# Side-chain replacements in a nanobody against the glutaredoxin ycf64

The target was ycf64, an uncharacterized monothiol glutaredoxin from the red alga Porphyra purpurea. The site spanned a strand, neighbouring helices and a tryptophan-bearing loop, mixing nonpolar surface with acidic side chains.

Target sequence: MDIETKKVIEQILDNNKIVLFMKGSKLMPMCGFSNTAIQILNTLNTDYFTYDILENENIRQAIKEHSSWPTIPQLYINREFVGGADIMLELFEQGELQAQVETLLAA

Starting nanobody sequence: EVQLVESGGGLVQPGGSLRLSCAASGFTISDYQMSWVRQAPGKGLEWIGRIRRSGNVFYNPSLKSLVTISRDNSKNTLYLQMNSLRAEDTATYYCATYIPGEDGSSRKYWGQGTTVTVSS

Computed backbone of the complex, before any changes:
């Protein structure tokens, strides 16, 4: 991972409390897993930042190294990796994701 | 082979304390987030908390004052300390994790559970 790529990732995570690295954009997700992640986040009615990793292959590979997680999408809350689409769905169904977001916004 | 084995359950009096263990094999517990969940008789699953790779723990707010999650990476073991136990804490307790596969898929692993009964 080059230093410019690492700096971009850290700036995104430092500047945004909720970050989704995804394929596509909020308006045009480019895969089913990224669409599922967006649908879950939109249900929470909270601000979140998205990064379309299809626009930068260096970022796509670097974020997988950063999290040690091999798939996209990737959700981060308060700079901590939370999970991909399957973990997000489980946390949402159990109410855990809602509690994480609520706790973050109350701080 | 990935395996999680919970232990330490049993009968305890109200107000008592108990420490549950989750022995992991086939993976290194510090590489993945792990969680404790429980299921009381006739109820659905209730999440207790999740330890992240960083070691930071997020607790269910309703249980936060009663439980502590920790891990001992040298023993590859996750712990759940429970205090001031009440009858409503009677449940089967499970640890769980998601591990990505070689093909990019992920699979949830959890153990058989350990049963805690809080009764006088």
């Amino acid at each position: 991972m080059d230093i410019e790529t690492k700096k971009v990732i850290e700036q995104i995570l430092d500047n945004n409390k909720i970050v989704l690295f995804m394929k596509g954009s909020k308006l045009m997700p480019m895969c089913g897993f990224s669409n599922t992640a967006i649908q879950i986040l939109n249900t929470l009615n909270t601000d979140y930042f998205t990064y379309d990793i299809l626009e930068n292959e260096n970022i796509r590979q670097a974020i997988k190294e950063h999290s040690s997680w091999p798939t996209i999408p990737q959700l981060y809350i308060n700079r901590e990796f939370v999970g991909g689409a399957d973990i997000m769905l489980e946390l949402f169904e159990q109410g855990e994701l809602q509690a994480q977001v609520e706790t973050l916004l109350a701080a | 082979e990935v395996q999680l084995v919970e232990s330490g359950g049993g009968l305890v009096q109200p107000g008592g304390s108990l420490r549950l263990s989750c022995a992991a094999s086939g993976f290194t517990i510090s590489d993945y987030q792990m969680s404790w969940v429980r299921q009381a008789p006739g109820k659905g699953l209730e999440w207790i908390g999740r330890i992240r790779r960083s070691g930071n723990v997020f607790y269910n707010p309703s249980l936060k004052s009663l439980v502590t999650i920790s891990r001992d990476n040298s023993k590859n073991t996750l712990y759940l300390q429970m205090n001031s136990l009440r009858a409503e804490d009677t449940a089967t307790y499970y640890c769980a994790t998601y591990i990505p596969g070689e093909d990019g898929s992920s699979r949830k692993y959890w153990g058989q559970g350990t049963t805690v009964t809080v009764s006088s």

All structures and binding effects described here were predicted by a model, and none was measured in a laboratory. Residues are numbered sequentially along each chain, without an antibody numbering scheme.

In the starting design, the binder's CDR1 and CDR2 loops met the target strand from Glu80 to Val82. CDR3 covered target Trp69 and Pro70 and the helical residues Asp86, Ile87 and Glu90, while binder Trp47 and Phe58 lay along target Gln94 to Thr103. Each trial made replacements in the binder and was compared with the incumbent, the best design up to that point.

## Trial 1: Arg53Met, Asn56Ser and Ser105Gly

Arg53Met and Asn56Ser in CDR2, with Ser105Gly in CDR3, slightly weakened predicted binding and were not kept. Met53 rested against target Phe81 but gave up arginine's hydrogen bond to the target Ser67 backbone. The shorter Ser56 no longer bonded to target Glu80, and Gly105 only grazed the surface. The lost hydrogen bonds may have outweighed the new packing.

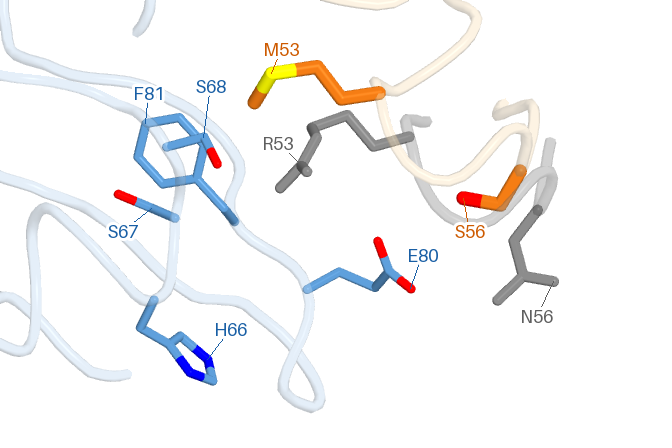
Arg53Met and Asn56Ser near target Ser67, Glu80 and Phe81, with old side chains gray, new ones orange and target residues blue. Each close-up shows one of several predicted models, with close polar atoms joined by dashes; only those that persist from model to model count as bonds in the text.

## Trial 2: Gln33Tyr

With Gln33Tyr in CDR1, predicted binding was far weaker, and the starting design stayed. Glutamine had formed a hydrogen bond to the backbone of target Val82. The variant could not be placed reliably on the target, perhaps because a bulky, rigid ring did not fit so close to the strand.

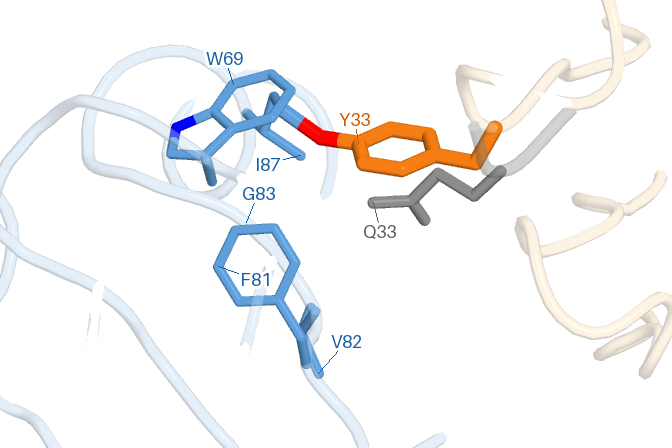
Gln33Tyr beside target Trp69, Phe81, Val82 and Ile87.

## Trial 3: Gln33Pro, Arg53Leu, Tyr98His and Ser105Gly

Combining Gln33Pro, Arg53Leu, Tyr98His and Ser105Gly across the three CDRs strengthened predicted binding and gave a new incumbent. Pro33 and Leu53 traded hydrogen bonds to the target backbone for nonpolar contact, the proline with target Trp69 and Ile87 and the leucine with target Phe81. His98 preserved tyrosine's hydrogen bond to target Glu90, while Gly105 made only glancing contact.

Binder Arg50 and Arg52 also gained salt bridges to target Glu90 and Glu80, respectively. Better coverage of nonpolar surface plausibly helped, although no single replacement could be credited from this trial.

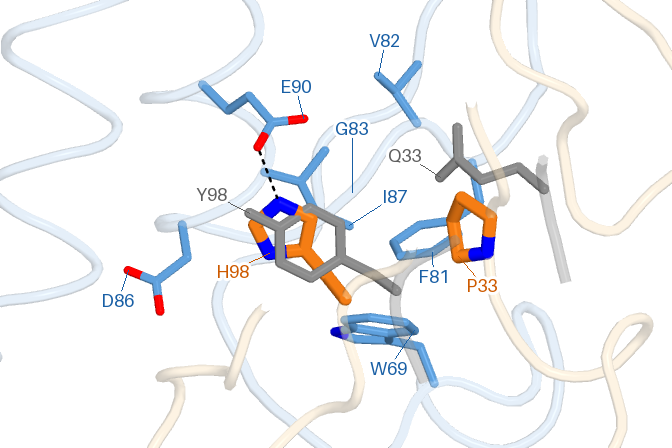
Tyr98His and Gln33Pro among target Trp69, Asp86, Ile87 and Glu90.

## Trial 4: His98Tyr

Restoring tyrosine in CDR3 through His98Tyr made predicted binding weaker, so histidine remained. Both rings lay against target Asp86, Ile87 and Glu90 and hydrogen-bonded to the glutamate, so their own contacts did not explain the difference. Binder Pro33, however, lost its packing with target Trp69 and Ile87, suggesting that the larger ring shifted the neighbouring loop.

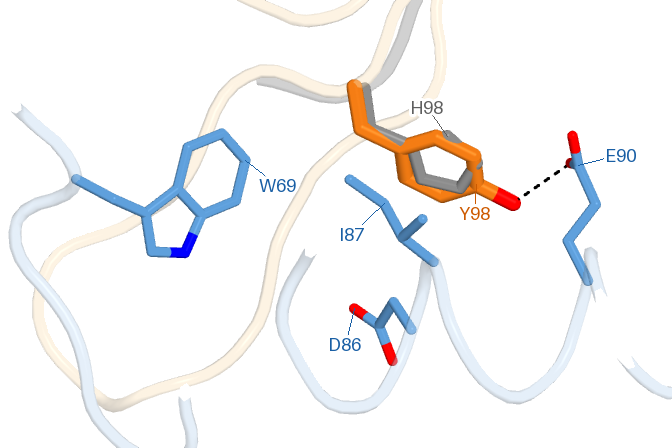
His98Tyr with target Trp69, Asp86, Ile87 and Glu90.

## Trial 5: Arg52Phe

Predicted binding became stronger with Arg52Phe in CDR2, which was carried forward. Arginine had made a salt bridge to target Glu80 and a hydrogen bond to target Gln100, whereas phenylalanine simply lay against Glu80. Nearby, binder Tyr32 reached target Trp69, Pro33 moved onto target Phe81, and Leu53 met target Ser67.

An exposed salt bridge often yields little, because both charges must shed water to form it. The flat, less flexible ring may have seated the loops better at a lower cost.

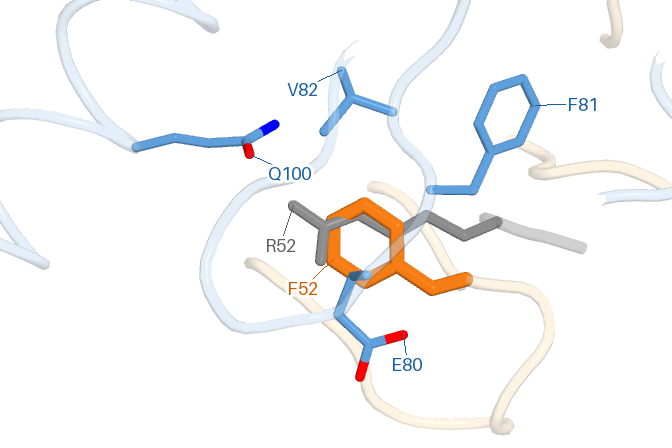
Arg52Phe beside target Glu80, Phe81, Val82 and Gln100.

## Trial 6: Phe52Lys, Asn56His and Lys108Trp

Phe52Lys and Asn56His in CDR2, together with Lys108Trp in CDR3, left predicted binding far weaker and were dropped. In the incumbent, Phe52 and Asn56 had engaged target Glu80, and Lys108 had paired its charge with target Glu90. The variant had no dependable modelled position. Disturbing the partners of both glutamates was a possible cause, but the three effects could not be separated.

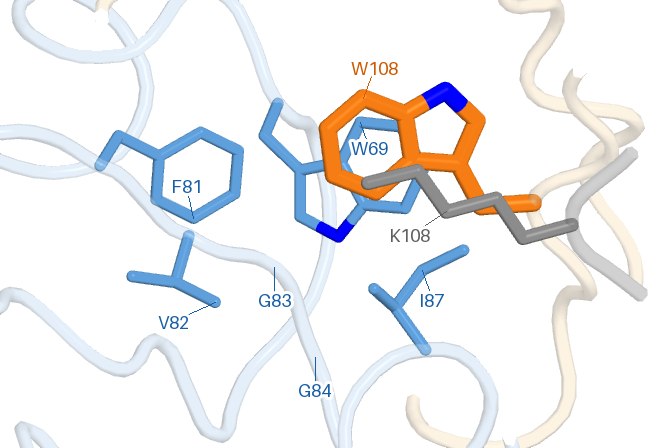
Lys108Trp, with the old binder superimposed on the new pose, near target Trp69, Phe81, Val82 and Ile87.

## Trial 7: Ser54Lys

The CDR2 replacement Ser54Lys weakened predicted binding and was set aside. Serine had hydrogen-bonded to target Glu80, which lysine scarcely reached despite its opposite charge. A short hydroxyl already in position apparently served better than a charge on a long, mobile chain.

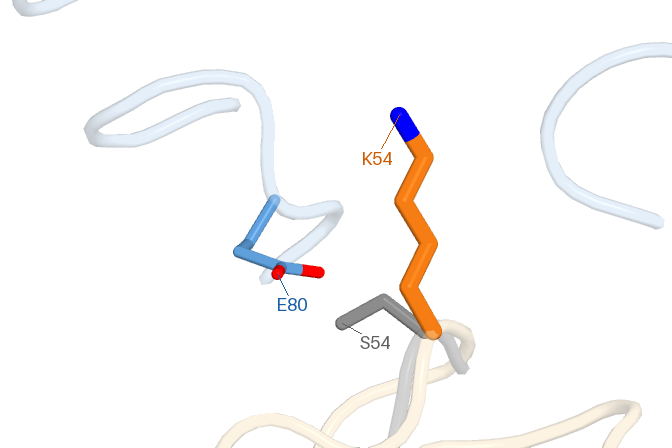
Ser54Lys next to target Glu80.

## Trial 8: Asn56Gly, His98Tyr and Gly101Leu

A variant with Asn56Gly in CDR2 and His98Tyr and Gly101Leu in CDR3 showed slightly stronger predicted binding and became the incumbent. Gly56 surrendered a hydrogen bond to target Glu80, Tyr98 kept the one to target Glu90, and Leu101 only brushed target Thr71. Binder Arg50 exchanged its salt bridge with target Glu96 for a hydrogen bond to the backbone of target Val82, a residue that binder Phe52 now also touched.

Since His98Tyr alone had been unfavourable, either its companions or the intervening Arg52Phe probably compensated. Glycine's flexibility might have let CDR2 settle against the strand.

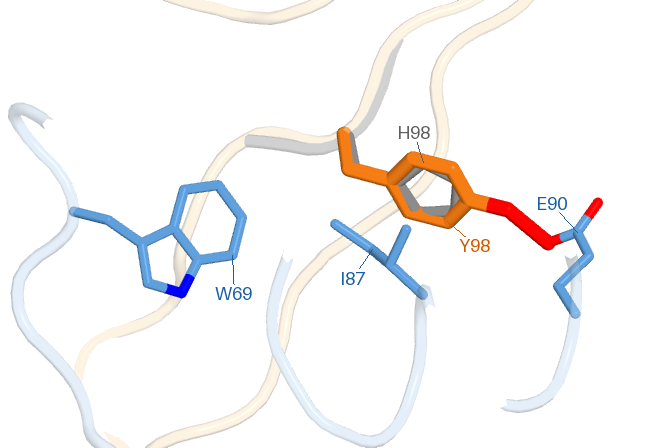
His98Tyr beside target Trp69, Ile87 and Glu90.

## Trial 9: Asp31Lys, Tyr32Asn, Pro33Gln and Val57Ile

Predicted binding was weaker after Asp31Lys, Tyr32Asn and Pro33Gln in CDR1 and Val57Ile in CDR2, and the incumbent stood. Gln33 regained its hydrogen bond to the target Val82 backbone, but binder Arg50 lost its own. Gone too were proline's contact with target Phe81 and tyrosine's with target Trp69. As binder positions 31 and 57 made little or no contact, the lost ring packing seemed the likelier cause.

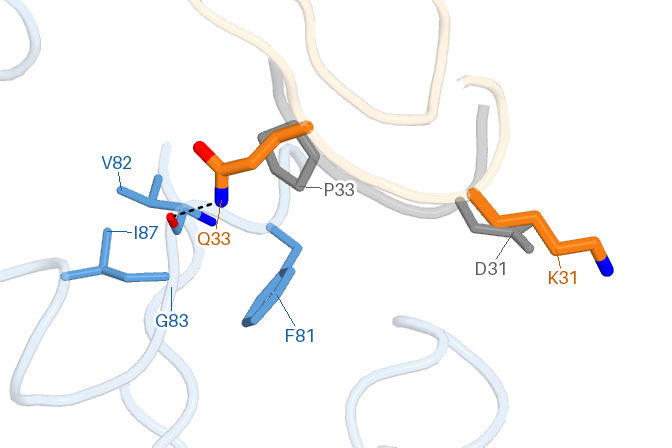
Pro33Gln and Asp31Lys with target Phe81, Val82, Gly83 and Ile87.

## Trial 10: Asp31His

Asp31His in CDR1 left predicted binding essentially unchanged and was not adopted. Both side chains merely skimmed target Ser67 and Ser68. This position at the rim seemed to have little need for its negative charge.

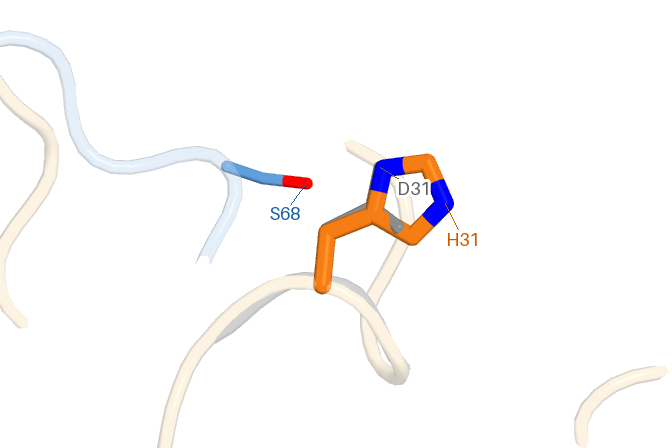
Asp31His near target Ser68.

## Trial 11: Asp31Lys, Tyr32Asn and Pro33Met

Together, the CDR1 replacements Asp31Lys, Tyr32Asn and Pro33Met gave slightly weaker predicted binding, leaving the incumbent in place. Lys31 stayed peripheral and Asn32 again lost contact with target Trp69, but Met33 lay across target Phe81 and Val82. The milder loss than in trial 9 suggested that nonpolar packing suited position 33 better than glutamine's hydrogen bond, although that variant had also carried Val57Ile.

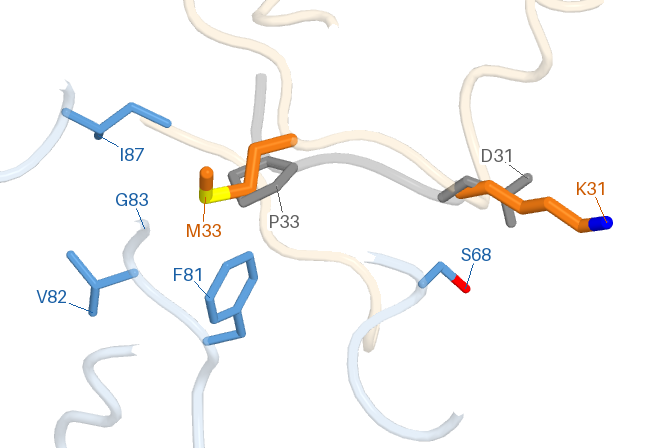
Pro33Met and Asp31Lys with target Ser68, Phe81 and Val82.

## Trial 12: Phe58Ser, Tyr98Val and Asp103Phe

Phe58Ser in CDR2, with Tyr98Val and Asp103Phe in CDR3, greatly weakened predicted binding, and none was retained. Phe58 had covered target Ala99, Gln100 and Thr103, Tyr98 had rested on target Ile87 and Glu90, and Asp103 had hardly met target Phe33. No trustworthy complex emerged. Removing two broad aromatic faces probably deprived the binder of support on the helices.

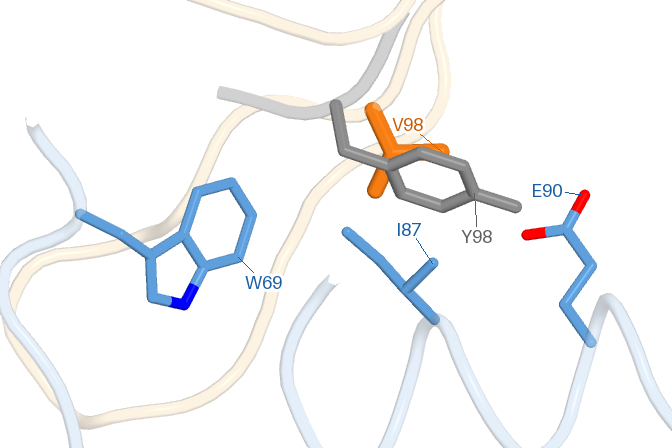
Tyr98Val near target Trp69, Ile87 and Glu90.

## Trial 13: Leu53Ile

With Leu53Ile in CDR2, predicted binding was weaker, so leucine stayed. Isoleucine kept the contact with target Ser67 and added one with target Phe81, while binder Arg50 recovered its salt bridge to target Glu96. These gains did not account for the result. Branching nearer the backbone may have suited the loop's conformation less well.

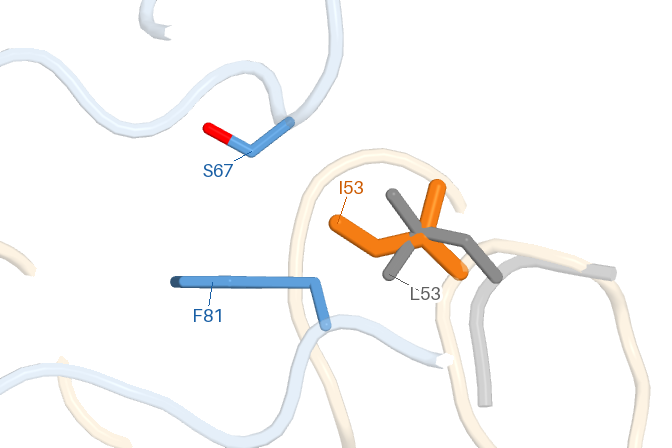
Leu53Ile beside target Ser67 and Phe81.

## Trial 14: Ser54Asn

The single CDR2 replacement Ser54Asn made predicted binding far weaker and was rejected. Serine had supplied a hydrogen bond to target Glu80, and the variant's placement was too uncertain to show what asparagine did. Along with the lysine result, this suggested a need for serine's particular reach and geometry. Size alone was an incomplete explanation, since the longer lysine had cost less in an earlier incumbent.

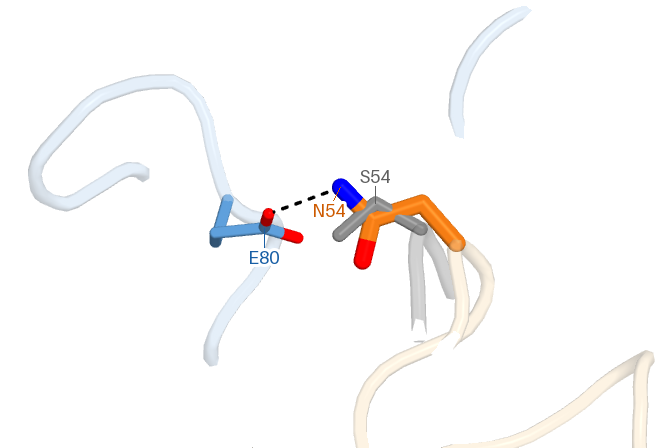
Ser54Asn next to target Glu80.

## Trial 15: Tyr98Val, Pro100Leu, Gly104Leu and Ser106Asn

Changing CDR3 by Tyr98Val, Pro100Leu, Gly104Leu and Ser106Asn produced far weaker predicted binding, and the incumbent held. Pro100 had sat against target Trp69 and Pro70, Ser106 had bonded to target Asp86 through both backbone and side chain, and Tyr98 had bonded to target Glu90. The new contacts could not be assigned with confidence. Replacing both a proline and a glycine may also have altered the loop's shape.

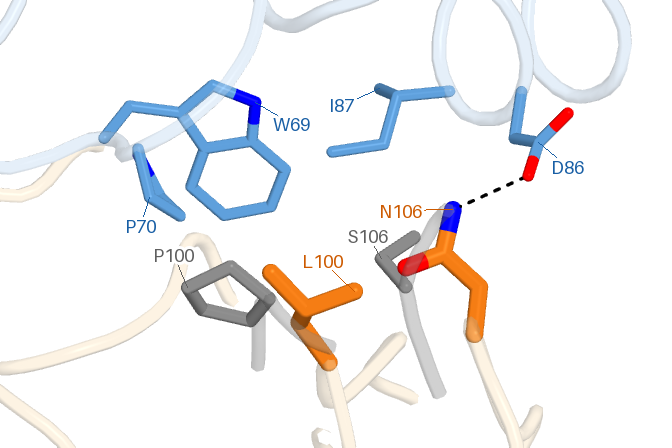
Ser106Asn and Pro100Leu among target Trp69, Pro70, Asp86 and Ile87.

## Trial 16: Phe52Asn, Leu53Tyr, Tyr98Ile and Lys108Arg

Predicted binding was far weaker with Phe52Asn and Leu53Tyr in CDR2 and Tyr98Ile and Lys108Arg in CDR3, and these were discarded. They removed the rings that had met target Glu80, Val82, Ile87 and Glu90, and added bulk beside target Ser67, although arginine preserved the charge that had paired with Glu90. Without a reliable arrangement of the complex, the loss could not be traced to one replacement.

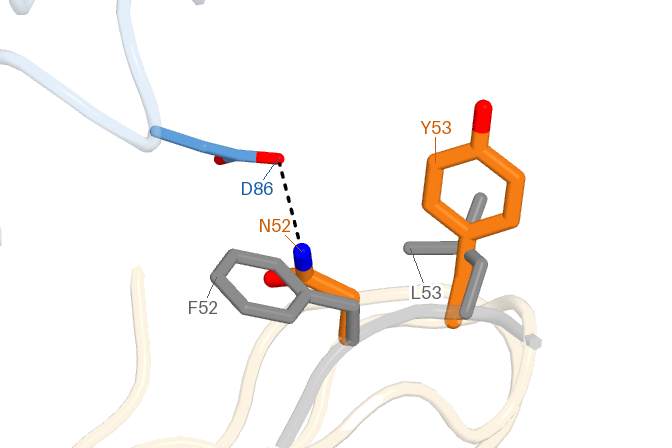
Phe52Asn and Leu53Tyr, with the old binder superimposed on the new pose, shown with target Asp86.

## The resulting design

The best design overall was the incumbent from trial 8. It differed from the start by Gln33Pro, Arg52Phe, Arg53Leu, Asn56Gly, Gly101Leu and Ser105Gly. Its predicted binding was far stronger than the starting design's, and its interface was modelled with confidence.

Final nanobody sequence: EVQLVESGGGLVQPGGSLRLSCAASGFTISDYPMSWVRQAPGKGLEWIGRIFLSGGVFYNPSLKSLVTISRDNSKNTLYLQMNSLRAEDTATYYCATYIPLEDGGSRKYWGQGTTVTVSS

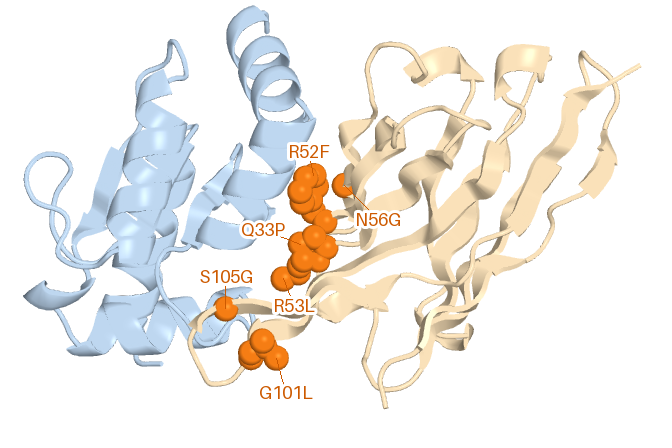
The whole final complex, with the target pale blue, the binder pale orange and side chains that differ from the start as orange spheres.

## What the target asked of a binder

Around the target strand and adjoining surface, the predictions favoured nonpolar side chains of particular shapes: binder Pro33 against target Phe81, Phe52 against target Glu80 and Val82, and Leu53 against target Ser67. Binder Tyr32 and Pro100 covered target Trp69, while binder Trp47 and Phe58 lay on the helix around target Ala99, though these four were never varied alone.

At the acidic residues, the predictions favoured well-placed polar partners: binder Ser54 for target Glu80, Ser106 for target Asp86, and Lys108 with a hydrogen-bonding ring at position 98 for target Glu90. Histidine was preferred to tyrosine there in the only direct comparison.

The predictions argued against tyrosine at binder position 33, isoleucine at 53, and lysine or asparagine at 54. Every variant with valine or isoleucine at 98 also fared very poorly, though always alongside other replacements. Positive charge was not in itself an advantage near target Glu80, where phenylalanine outranked arginine and serine outranked lysine.